# Side-chain replacements in an antibody Fv against a DUF2344 protein

The target was a DUF2344 domain-containing protein from Candidatus Omnitrophota.

Target sequence: MSICYDATFHKKGEMVYISHLDLMTLFRRAIRRAALPFVLTGGFTPRVKISIPRALKLGRESNREEMSFWLTEEMPAERIAELMNRELPEGIRVVEIHEGCGTKRG

Starting Fv, numbered sequentially along each chain: VH: EVTLKESGPALVKPTQTLTLTCTFSGFSLISTGPGTGWIRQPPGKALEWLANIEINNEKYYNPSLKNRLTISKDTSKNQVVLTMTNMDPVDTATYYCARLYRMSFGVWGQGTMVTVSS VL: DIQMTQSPSSLSASVGDRVTITCLASEDIYNGLAWYQQKPGKAPKLLIYAADNLYSGVPSRFSGSGSGTDYTLTISSLQPEDFATYYCQQNAQFPFTFGGGTKVEIK

This is the structural model for those sequences.
């Protein structure tokens, strides 16, 4: 069983220059270090299952970037954010979490 | 069903401190992640954002009202509190609290009118 | 701060009309835009978030479009309950800022 969560995060400071691939790596590491009950992707090289559907605009602060992640069990949103934010670098901060991933547009 | 209700004084005098309380029904602040914002609207005028309090107690304020605003939450009472110092007649407005949804304001309280006059 | 310029400030329309309201941001807001409806004496209601996503319970005659600095709210066939004031709001960066509003009146 897997449960999808949508997260909103702020991007500011020197993290405004992070590449999309580095951001993916950063979140995967944060989820693993936070010991969240994450879901792995399939295939030959399983990784923590996340989705960041839109590449961040380099060099620009944002208060509403989106990502999704999957857990094997339900957890309170405030607890997930607490655990993730401890492992995220300065300049990347999760500020909203909703259970049940939003519908992607068309 | 989630509802929000603002409470506080209807009339304050210039220089006084306004304290407004937003009380939530239909959910617990401990168990959900959505933040809360405060927005005001002077009579016949546009909306103005004041402050947000977000997950993990992160706080953001309108810099045009710098040093006048303090936002906090009391999870034991299921409340968010806004304090605004040094009130002036230009601060006369309806004050709303609203619950964030993807950084938009999805659910609003009914609003409370605050008049600032001598 | 990002300024939001909303036009027109008011318009008159008949039931069944297509109504278009425009919101211009002073800089790119990357679809970080919401639309609200407000009736006299009432709190605003969210219609559209993230530029083009319909909020739960909002009739499909409402739609949002645009990108960059230019955004539009369209009401495809105006109904009697749609006479209200409409506000755009950017949430791409703090401080959040609102447009000046568009009052839609019955002709």
């Amino acid at each position: 069983m897997s449960i999808c969560y949508d997260a909103t995060f702020h991007k500011k400071g020197e993290m405004v220059y992070i590449s999309h691939l580095d951001l993916m790596t950063l979140f995967r590491r944060a989820i693993r270090r936070a010991a969240l009950p994450f879901v792995l992707t399939g295939g030959f090289t399983p990784r923590v299952k996340i989705s960041i559907p839109r590449a961040l605009k380099l060099g620009r602060e944002s208060n509403r970037e989106e990502m999704s992640f999957w857990l094997t069990e339900e957890m309170p949103a405030e607890r997930i954010a607490e655990l993730m934010n401890r492992e995220l670098p300065e300049g990347i901060r999760v500020v909203e979490i909703h259970e049940g991933c939003g519908t992607k547009r068309g | 069903e989630v509802t929000l209700k603002e409470s506080g004084p209807a009339l304050v005098k210039p220089t006084q401190t306004l304290t407004l309380t937003c009380t939530f029904s239909g959910f617990s602040l401990i168990s959900t992640g959505p933040g809360t914002g405060w927005i005001r609207q002077p009579p016949g005028k546009a909306l103005e954002w004041l402050a947000n309090i977000e997950i993990n107690n992160e706080k953001y304020y309108n810099p045009s009202l710098k040093n006048r605003l303090t936002i906090s939450k009391d999870t034991s009472k299921n409340q968010v509190v806004l304090t605004m110092t040094n009130m002036d007649p230009v601060d006369t407005a309806t004050y709303y609290c609203a619950r964030l949804y993807r950084m938009s304001f999805g659910v609003w309280g009914q609003g409370t009118m605050v008049t600032v006059s001598s | 701060d990002i300024q939001m310029t909303q036009s027109p400030s008011s318009l008159s329309a008949s039931v069944g009309d297509r109504v278009t309201i425009t919101c211009l941001a002073s800089e790119d807001i990357y679809n970080g835009l919401a639309w609200y409806q407000q009736k006299p004496g009432k709190a605003p209601k969210l219609l559209i978030y993230a530029a083009d996503n319909l909020y739960s319970g909002v009739p499909s005659r409402f739609s949002g479009s645009g990108s960059g600095t230019d955004y539009t709210l369209t009401i495809s066939s105006l109904q009697p309950e749609d006479f209200a004031t409409y506000y755009c709001q950017q949430n791409a960066q703090f401080p959040f800022t609102f447009g000046g509003g568009t009052k839609v009146e019955i002709k």

All structures and effects on binding were predicted by computer, and none was measured.

## Light-chain glycine 32 to phenylalanine

The first variant changed light-chain glycine 32 to phenylalanine. Predicted verdict: a large loss. Gly32, in CDR-L1, had only grazed target Arg64, and with phenylalanine there the complex could not be modelled reliably. The ring may have been too bulky for the space. The starting design remained the reference, the best design so far.

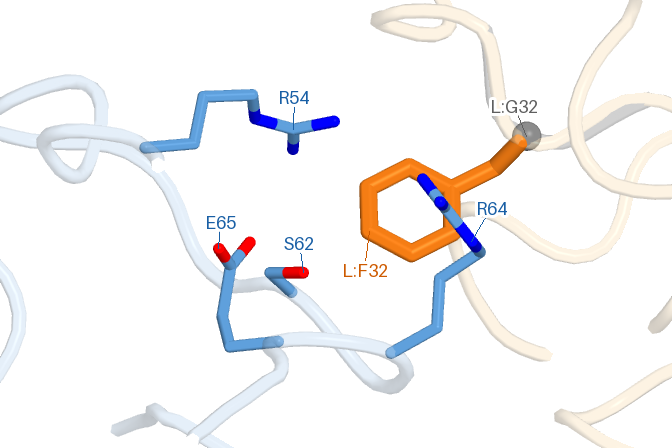
Light-chain glycine 32 to phenylalanine, overlaid on the earlier pose, with the old residue gray, the new one orange, and target Arg54, Ser62, Arg64 and Glu65 blue. Dashes in these pictures mark polar contacts in a single prediction; the text goes by what most predictions agree on, which may be fewer bonds.

## Light-chain glycine 32 to leucine

The thing to know about light-chain glycine 32 to leucine is that it greatly weakened the predicted interaction. Glycine's faint contact with target Arg64 again gave way to an uncertain binding geometry, suggesting that large hydrophobic groups were poor neighbours for this charged residue. The reference kept glycine.

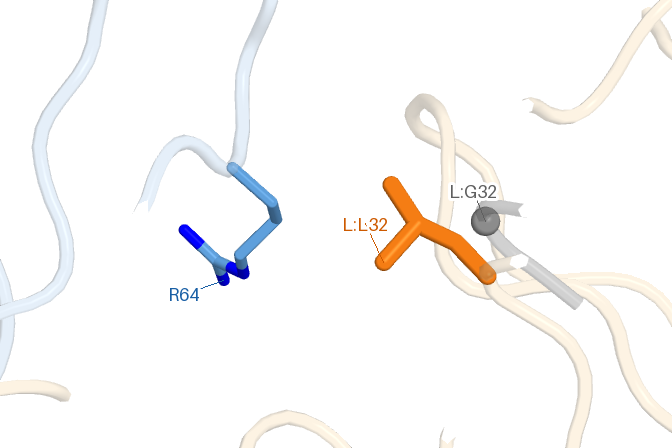
Light-chain glycine 32 to leucine, with target Arg64.

## Heavy-chain isoleucine 30 to serine

If tested, heavy-chain isoleucine 30 to serine was expected to come out level with the reference. Either residue at this CDR-H1 position only brushed target Glu78, so the larger side chain probably contributed little. Heavy-chain Tyr101 gained packing against target His98, but the replacement was not kept.

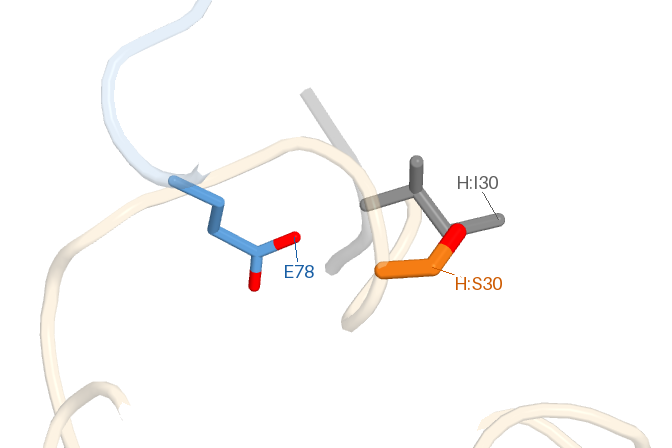
Heavy-chain isoleucine 30 to serine, with target Glu78.

## Light-chain glutamate 27 to tyrosine

As for light-chain glutamate 27 to tyrosine, the antibody was predicted to bind about as well as before. Neither residue held a lasting contact with the target from this part of CDR-L1. New contacts elsewhere, including heavy-chain Asn56 against target Glu82, brought no clear benefit, and the reference stood.

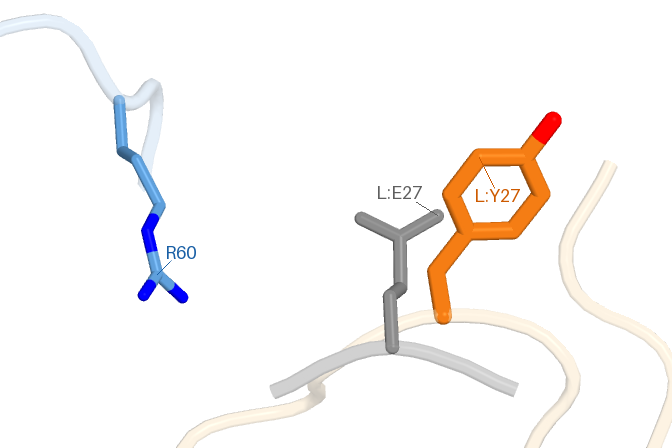
Light-chain glutamate 27 to tyrosine, with target Arg60.

## Heavy-chain leucine 100 to lysine

In terms of predicted binding, heavy-chain leucine 100 to lysine was a step backward. Leu100, in CDR-H3, had made marginal contact with target Glu96. A positive charge might seem a natural partner for that acid, but the variant gave no dependable structure, so contacts could not explain the loss. Leucine stayed.

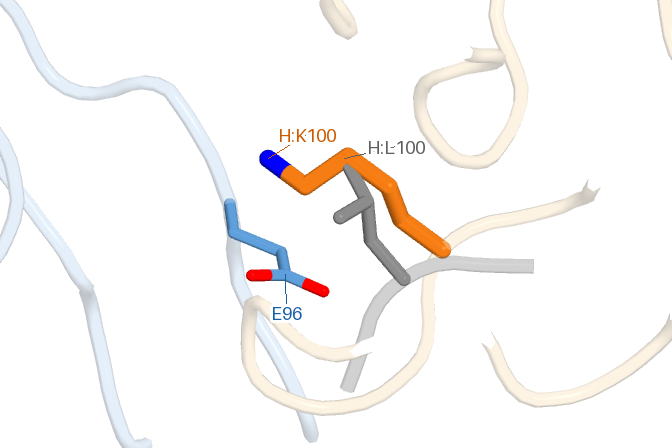
Heavy-chain leucine 100 to lysine, with target Glu96.

## Light-chain glycine 32 to aspartate

This variant changed light-chain glycine 32 to aspartate. Predicted verdict: a large gain. Where glycine had hardly reached target Arg64, aspartate formed salt bridges with both Lys57 and Arg64. A short, negatively charged side chain apparently suited this basic patch in a way that phenylalanine and leucine could not.

Light-chain Tyr30 lost its backbone hydrogen bond to target Arg64. On the heavy chain, Ser31 gained packing against target Pro76, Glu54 gained packing against target His10, and Tyr60 formed a hydrogen bond to target Lys12. The variant became the reference.

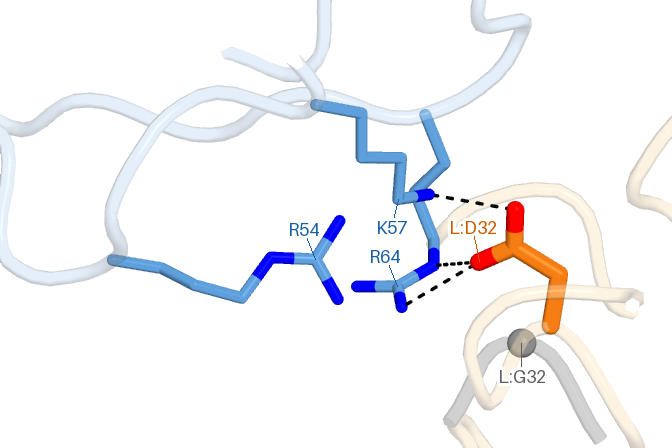
Light-chain glycine 32 to aspartate, with target Arg54, Lys57 and Arg64.

## Heavy-chain tyrosine 101 to leucine

The thing to know about heavy-chain tyrosine 101 to leucine is that it sharply weakened the modelled interaction. In the reference, this CDR-H3 tyrosine rested against target His98, whereas leucine only skimmed Glu96 and His98. A flat aromatic ring probably fitted the histidine better than a branched side chain did. The heavy-chain contacts just gained with target Pro76, His10 and Lys12 also disappeared, and tyrosine was retained.

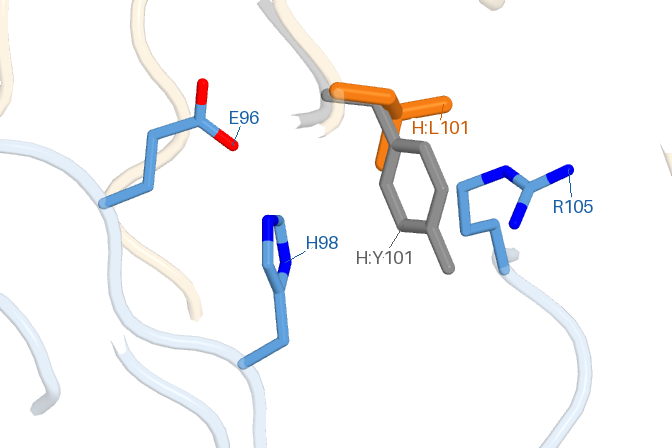
Heavy-chain tyrosine 101 to leucine, with target Glu96, His98 and Arg105.

## Light-chain alanine 50 to phenylalanine

If tested, light-chain alanine 50 to phenylalanine was expected to fall far behind the reference. Ala50, in CDR-L2, had scarcely met target Arg64, while phenylalanine packed against both Arg64 and Glu66. However, heavy-chain contacts with target Pro76, His10 and Lys12 were lost. The ring may have shifted the whole antibody, adding local contact at the expense of the wider fit. It was not kept.

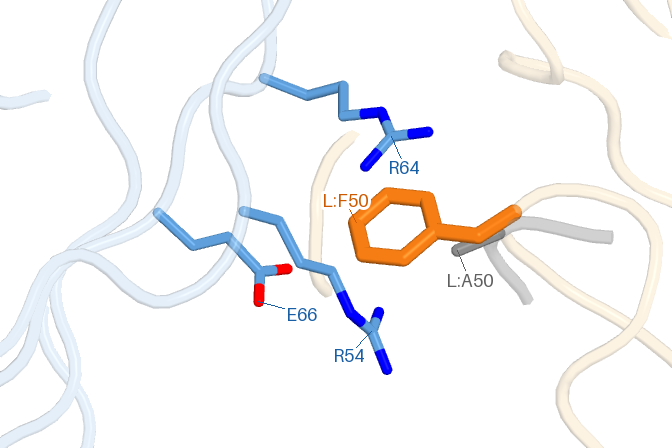
Light-chain alanine 50 to phenylalanine, with target Arg54, Arg64 and Glu66.

## Heavy-chain serine 31 to lysine

As for heavy-chain serine 31 to lysine, the antibody ended up with better predicted binding. Ser31, in CDR-H1, had lain against target Pro76, Ala77 and Glu78. Lysine instead formed salt bridges with target Glu74 and Glu99, packed against Glu99 and shared a backbone-to-backbone hydrogen bond with it. Its length and positive charge plausibly let it engage acids that serine could not.

The backbones of heavy-chain Leu29 and Ile30 also gained hydrogen bonds to that of target Ala77, although heavy-chain Ile55 and Arg102 lost packing against target Ala77 and Glu66, respectively. This variant, still carrying light-chain Asp32, became the reference.

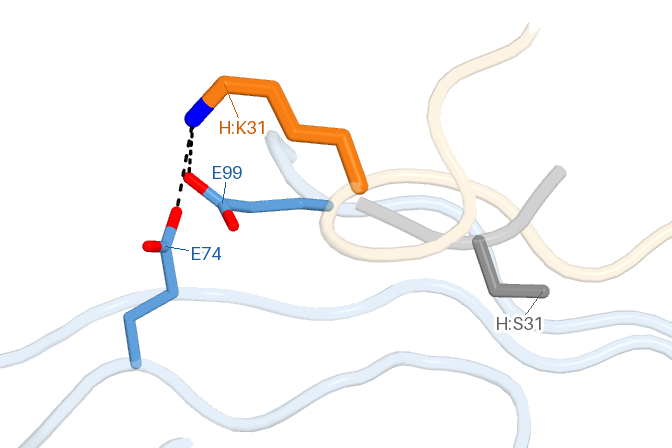
Heavy-chain serine 31 to lysine, with the old binder overlaid on the new pose and target Glu74 and Glu99 drawn.

## Heavy-chain proline 34 to alanine

In terms of computed binding, heavy-chain proline 34 to alanine was an improvement over the reference. Proline had made only glancing contact with target Glu96, and alanine settled against it. Removing proline's rigid ring may have let CDR-H1 fit the target strand more closely. Some nearby contacts were lost, including the backbone hydrogen bond between heavy-chain Leu29 and target Ala77. Alanine was carried forward in the new reference.

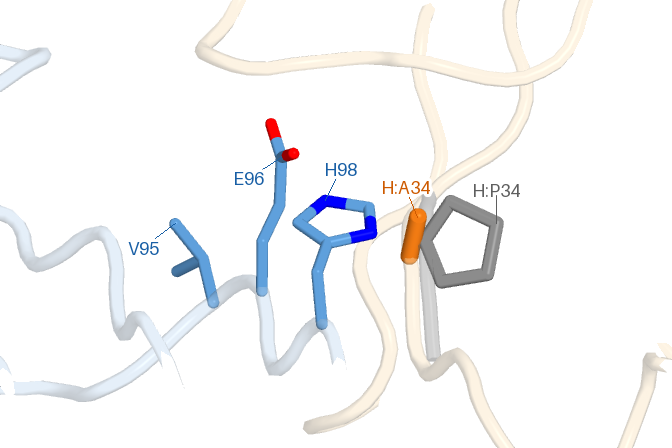
Heavy-chain proline 34 to alanine, with target Val95, Glu96 and His98.

## Heavy-chain alanine 34 to histidine

The next variant changed heavy-chain alanine 34 to histidine. Predicted verdict: a loss. Alanine's packing against target Glu96 gave way to loose contacts with Glu96, Ile97 and His98. Heavy-chain Lys31 lost its salt bridge to target Glu74, and heavy-chain Ile30 lost its hold on target Pro76 and Ala77. Together with the proline result, this suggested that the site favored a small residue without a ring. Alanine stayed.

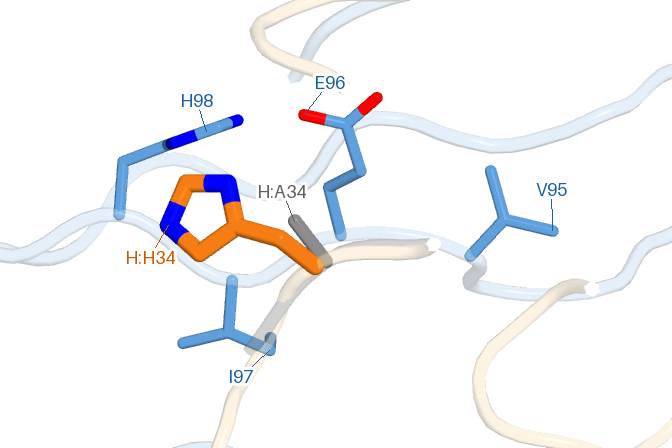
Heavy-chain alanine 34 to histidine, with target Val95, Glu96, Ile97 and His98.

## Light-chain glutamine 93 to histidine

The thing to know about light-chain glutamine 93 to histidine is that it left the predicted interaction essentially alone. Both polar side chains at this CDR-L3 position merely brushed target Asn63, so there was apparently little to gain or lose. The reference was unchanged.

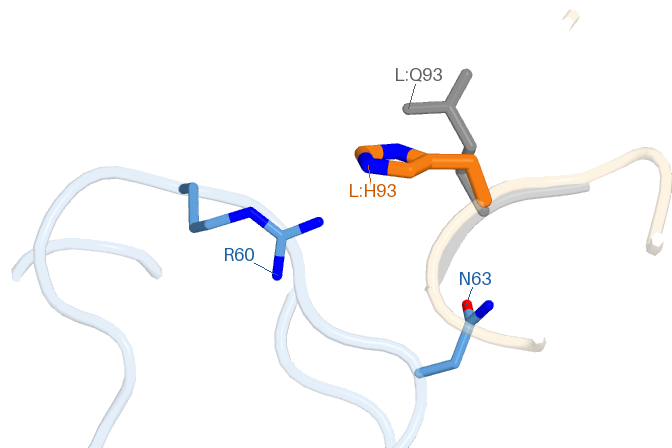
Light-chain glutamine 93 to histidine, with target Arg60 and Asn63.

## Heavy-chain asparagine 56 to glutamine

If tested, heavy-chain asparagine 56 to glutamine was expected to roughly match the reference. Asn56, in CDR-H2, had grazed target Asn85 and Arg93, and glutamine made similarly faint contacts with Ala81, Glu82 and Asn85. Lengthening the amide side chain found it no firm partner, and asparagine was retained.

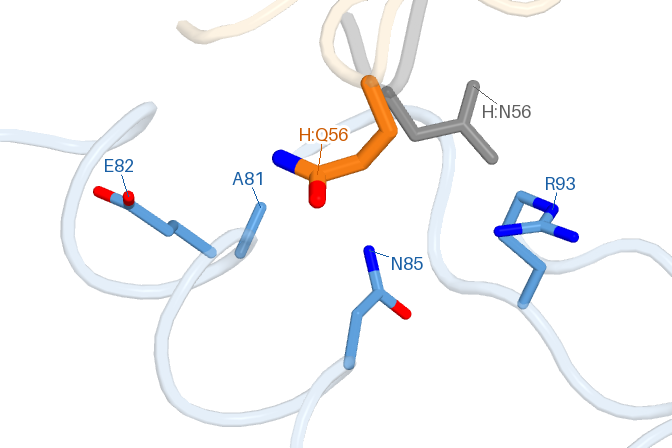
Heavy-chain asparagine 56 to glutamine, with target Ala81, Glu82, Asn85 and Arg93.

## Heavy-chain methionine 103 to glutamine

As for heavy-chain methionine 103 to glutamine, modelled binding ended up about where it had been. Both residues in CDR-H3 packed against target Asn63 and Arg64 and made a backbone hydrogen bond to Glu96. Glutamine added a hydrogen bond to Glu96 but gave up packing against target His10, which heavy-chain Glu58 and Tyr60 now contacted. These changes may have cancelled out, and methionine stayed.

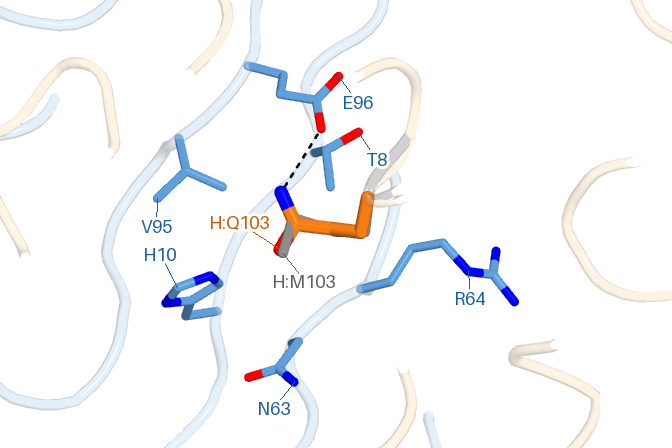
Heavy-chain methionine 103 to glutamine, with target Thr8, His10, Asn63, Arg64, Val95 and Glu96.

## Heavy-chain glycine 35 to leucine

In terms of predicted binding, heavy-chain glycine 35 to leucine was a step back from the reference. Glycine had only skimmed target Val95, while leucine packed against Glu96. Heavy-chain Ile30 and Lys31, however, lost their backbone hydrogen bonds to target Ala77 and Glu99, respectively, with Lys31 bonding to Ala77 instead. The added bulk probably displaced CDR-H1, and extra packing by heavy-chain Ile55 did not make up for it. Glycine was retained.

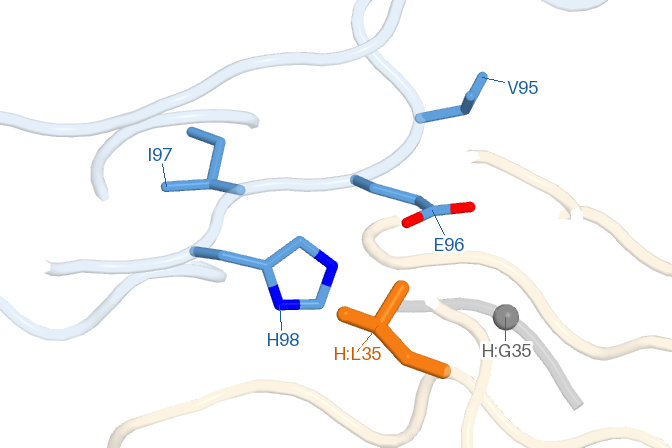
Heavy-chain glycine 35 to leucine, with target Val95, Glu96, Ile97 and His98.

## Heavy-chain tyrosine 60 to serine

This variant changed heavy-chain tyrosine 60 to serine. Predicted verdict: neutral. Tyr60, in CDR-H2, had hydrogen-bonded to target Lys12, whereas serine made no persistent contact. Heavy-chain Glu54 also lost its hydrogen bond and packing with target His10. The lack of a penalty suggested that these contacts were dispensable in this design. The reference stood.

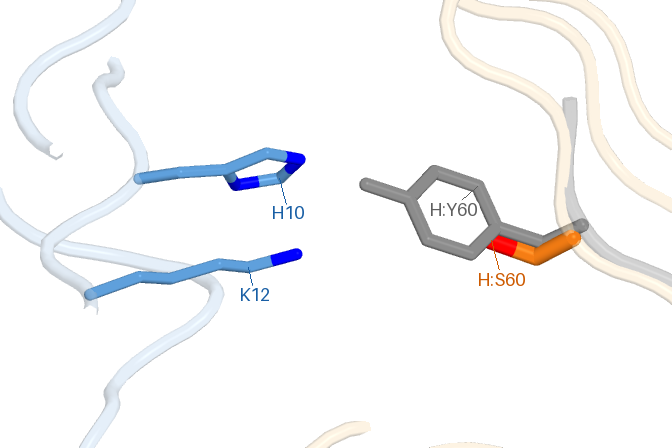
Heavy-chain tyrosine 60 to serine, with target His10 and Lys12.

## Light-chain phenylalanine 94 to tyrosine

The thing to know about light-chain phenylalanine 94 to tyrosine is that it made little difference to the computed interaction. Phe94, in CDR-L3, had packed against target Asn63, and tyrosine touched it more lightly. The added hydroxyl found no hydrogen-bond partner on the target, and the replacement was not kept.

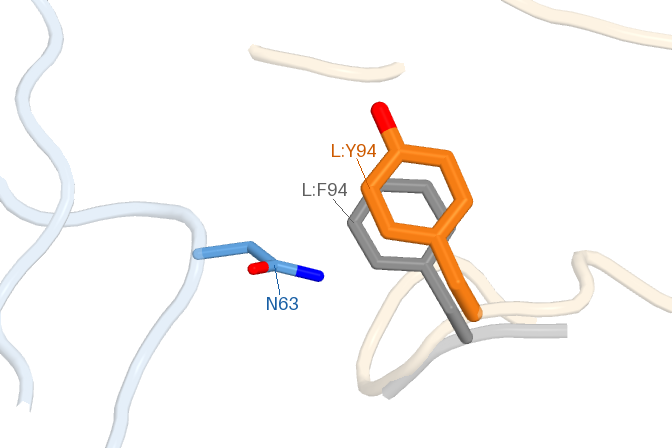
Light-chain phenylalanine 94 to tyrosine, with target Asn63.

## The final design

The best design combined light-chain glycine 32 to aspartate, heavy-chain serine 31 to lysine and heavy-chain proline 34 to alanine. It was predicted to bind far better than the start, and its interface was modelled with confidence.

Final sequence: VH: EVTLKESGPALVKPTQTLTLTCTFSGFSLIKTGAGTGWIRQPPGKALEWLANIEINNEKYYNPSLKNRLTISKDTSKNQVVLTMTNMDPVDTATYYCARLYRMSFGVWGQGTMVTVSS VL: DIQMTQSPSSLSASVGDRVTITCLASEDIYNDLAWYQQKPGKAPKLLIYAADNLYSGVPSRFSGSGSGTDYTLTISSLQPEDFATYYCQQNAQFPFTFGGGTKVEIK

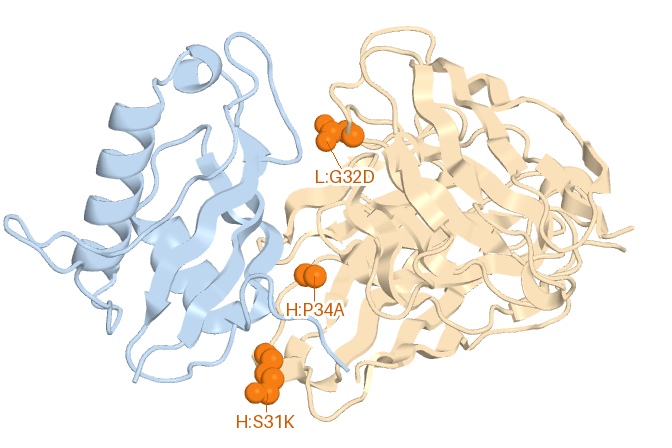
The whole final complex, with the target pale blue, the binder pale orange and the side chains that differ from the start as orange spheres.

## What this target wants from a binder

The predictions favored complementary charges at separate patches: a short acid at light-chain position 32 for target Lys57 and Arg64, and a long basic side chain at heavy-chain position 31 for target Glu74 and Glu99. Along the target strand from Val95 to Glu99, they favored small heavy-chain residues, Ala34 and Gly35, which probably left room for CDR-H1 to make backbone hydrogen bonds. They also favored an aromatic ring at heavy-chain position 101, against target His98.

Heavy-chain Arg102 formed salt bridges with target Asp6 and Glu66, heavy-chain Ile55 lay against target Glu78 and Val95, and light-chain Tyr30 lay against target Lys57 and Arg60, though no variant probed these positions. Heavy-chain positions 30, 56, 60 and 103 and light-chain positions 27, 93 and 94 tolerated the replacements tried without benefiting.

The predictions argued against large hydrophobic residues at light-chain positions 32 and 50, bulk at heavy-chain positions 34 and 35, lysine at heavy-chain position 100 and leucine at heavy-chain position 101. Overall, they favored matching the target's charges while preserving the fit of the loops over simply adding contact area.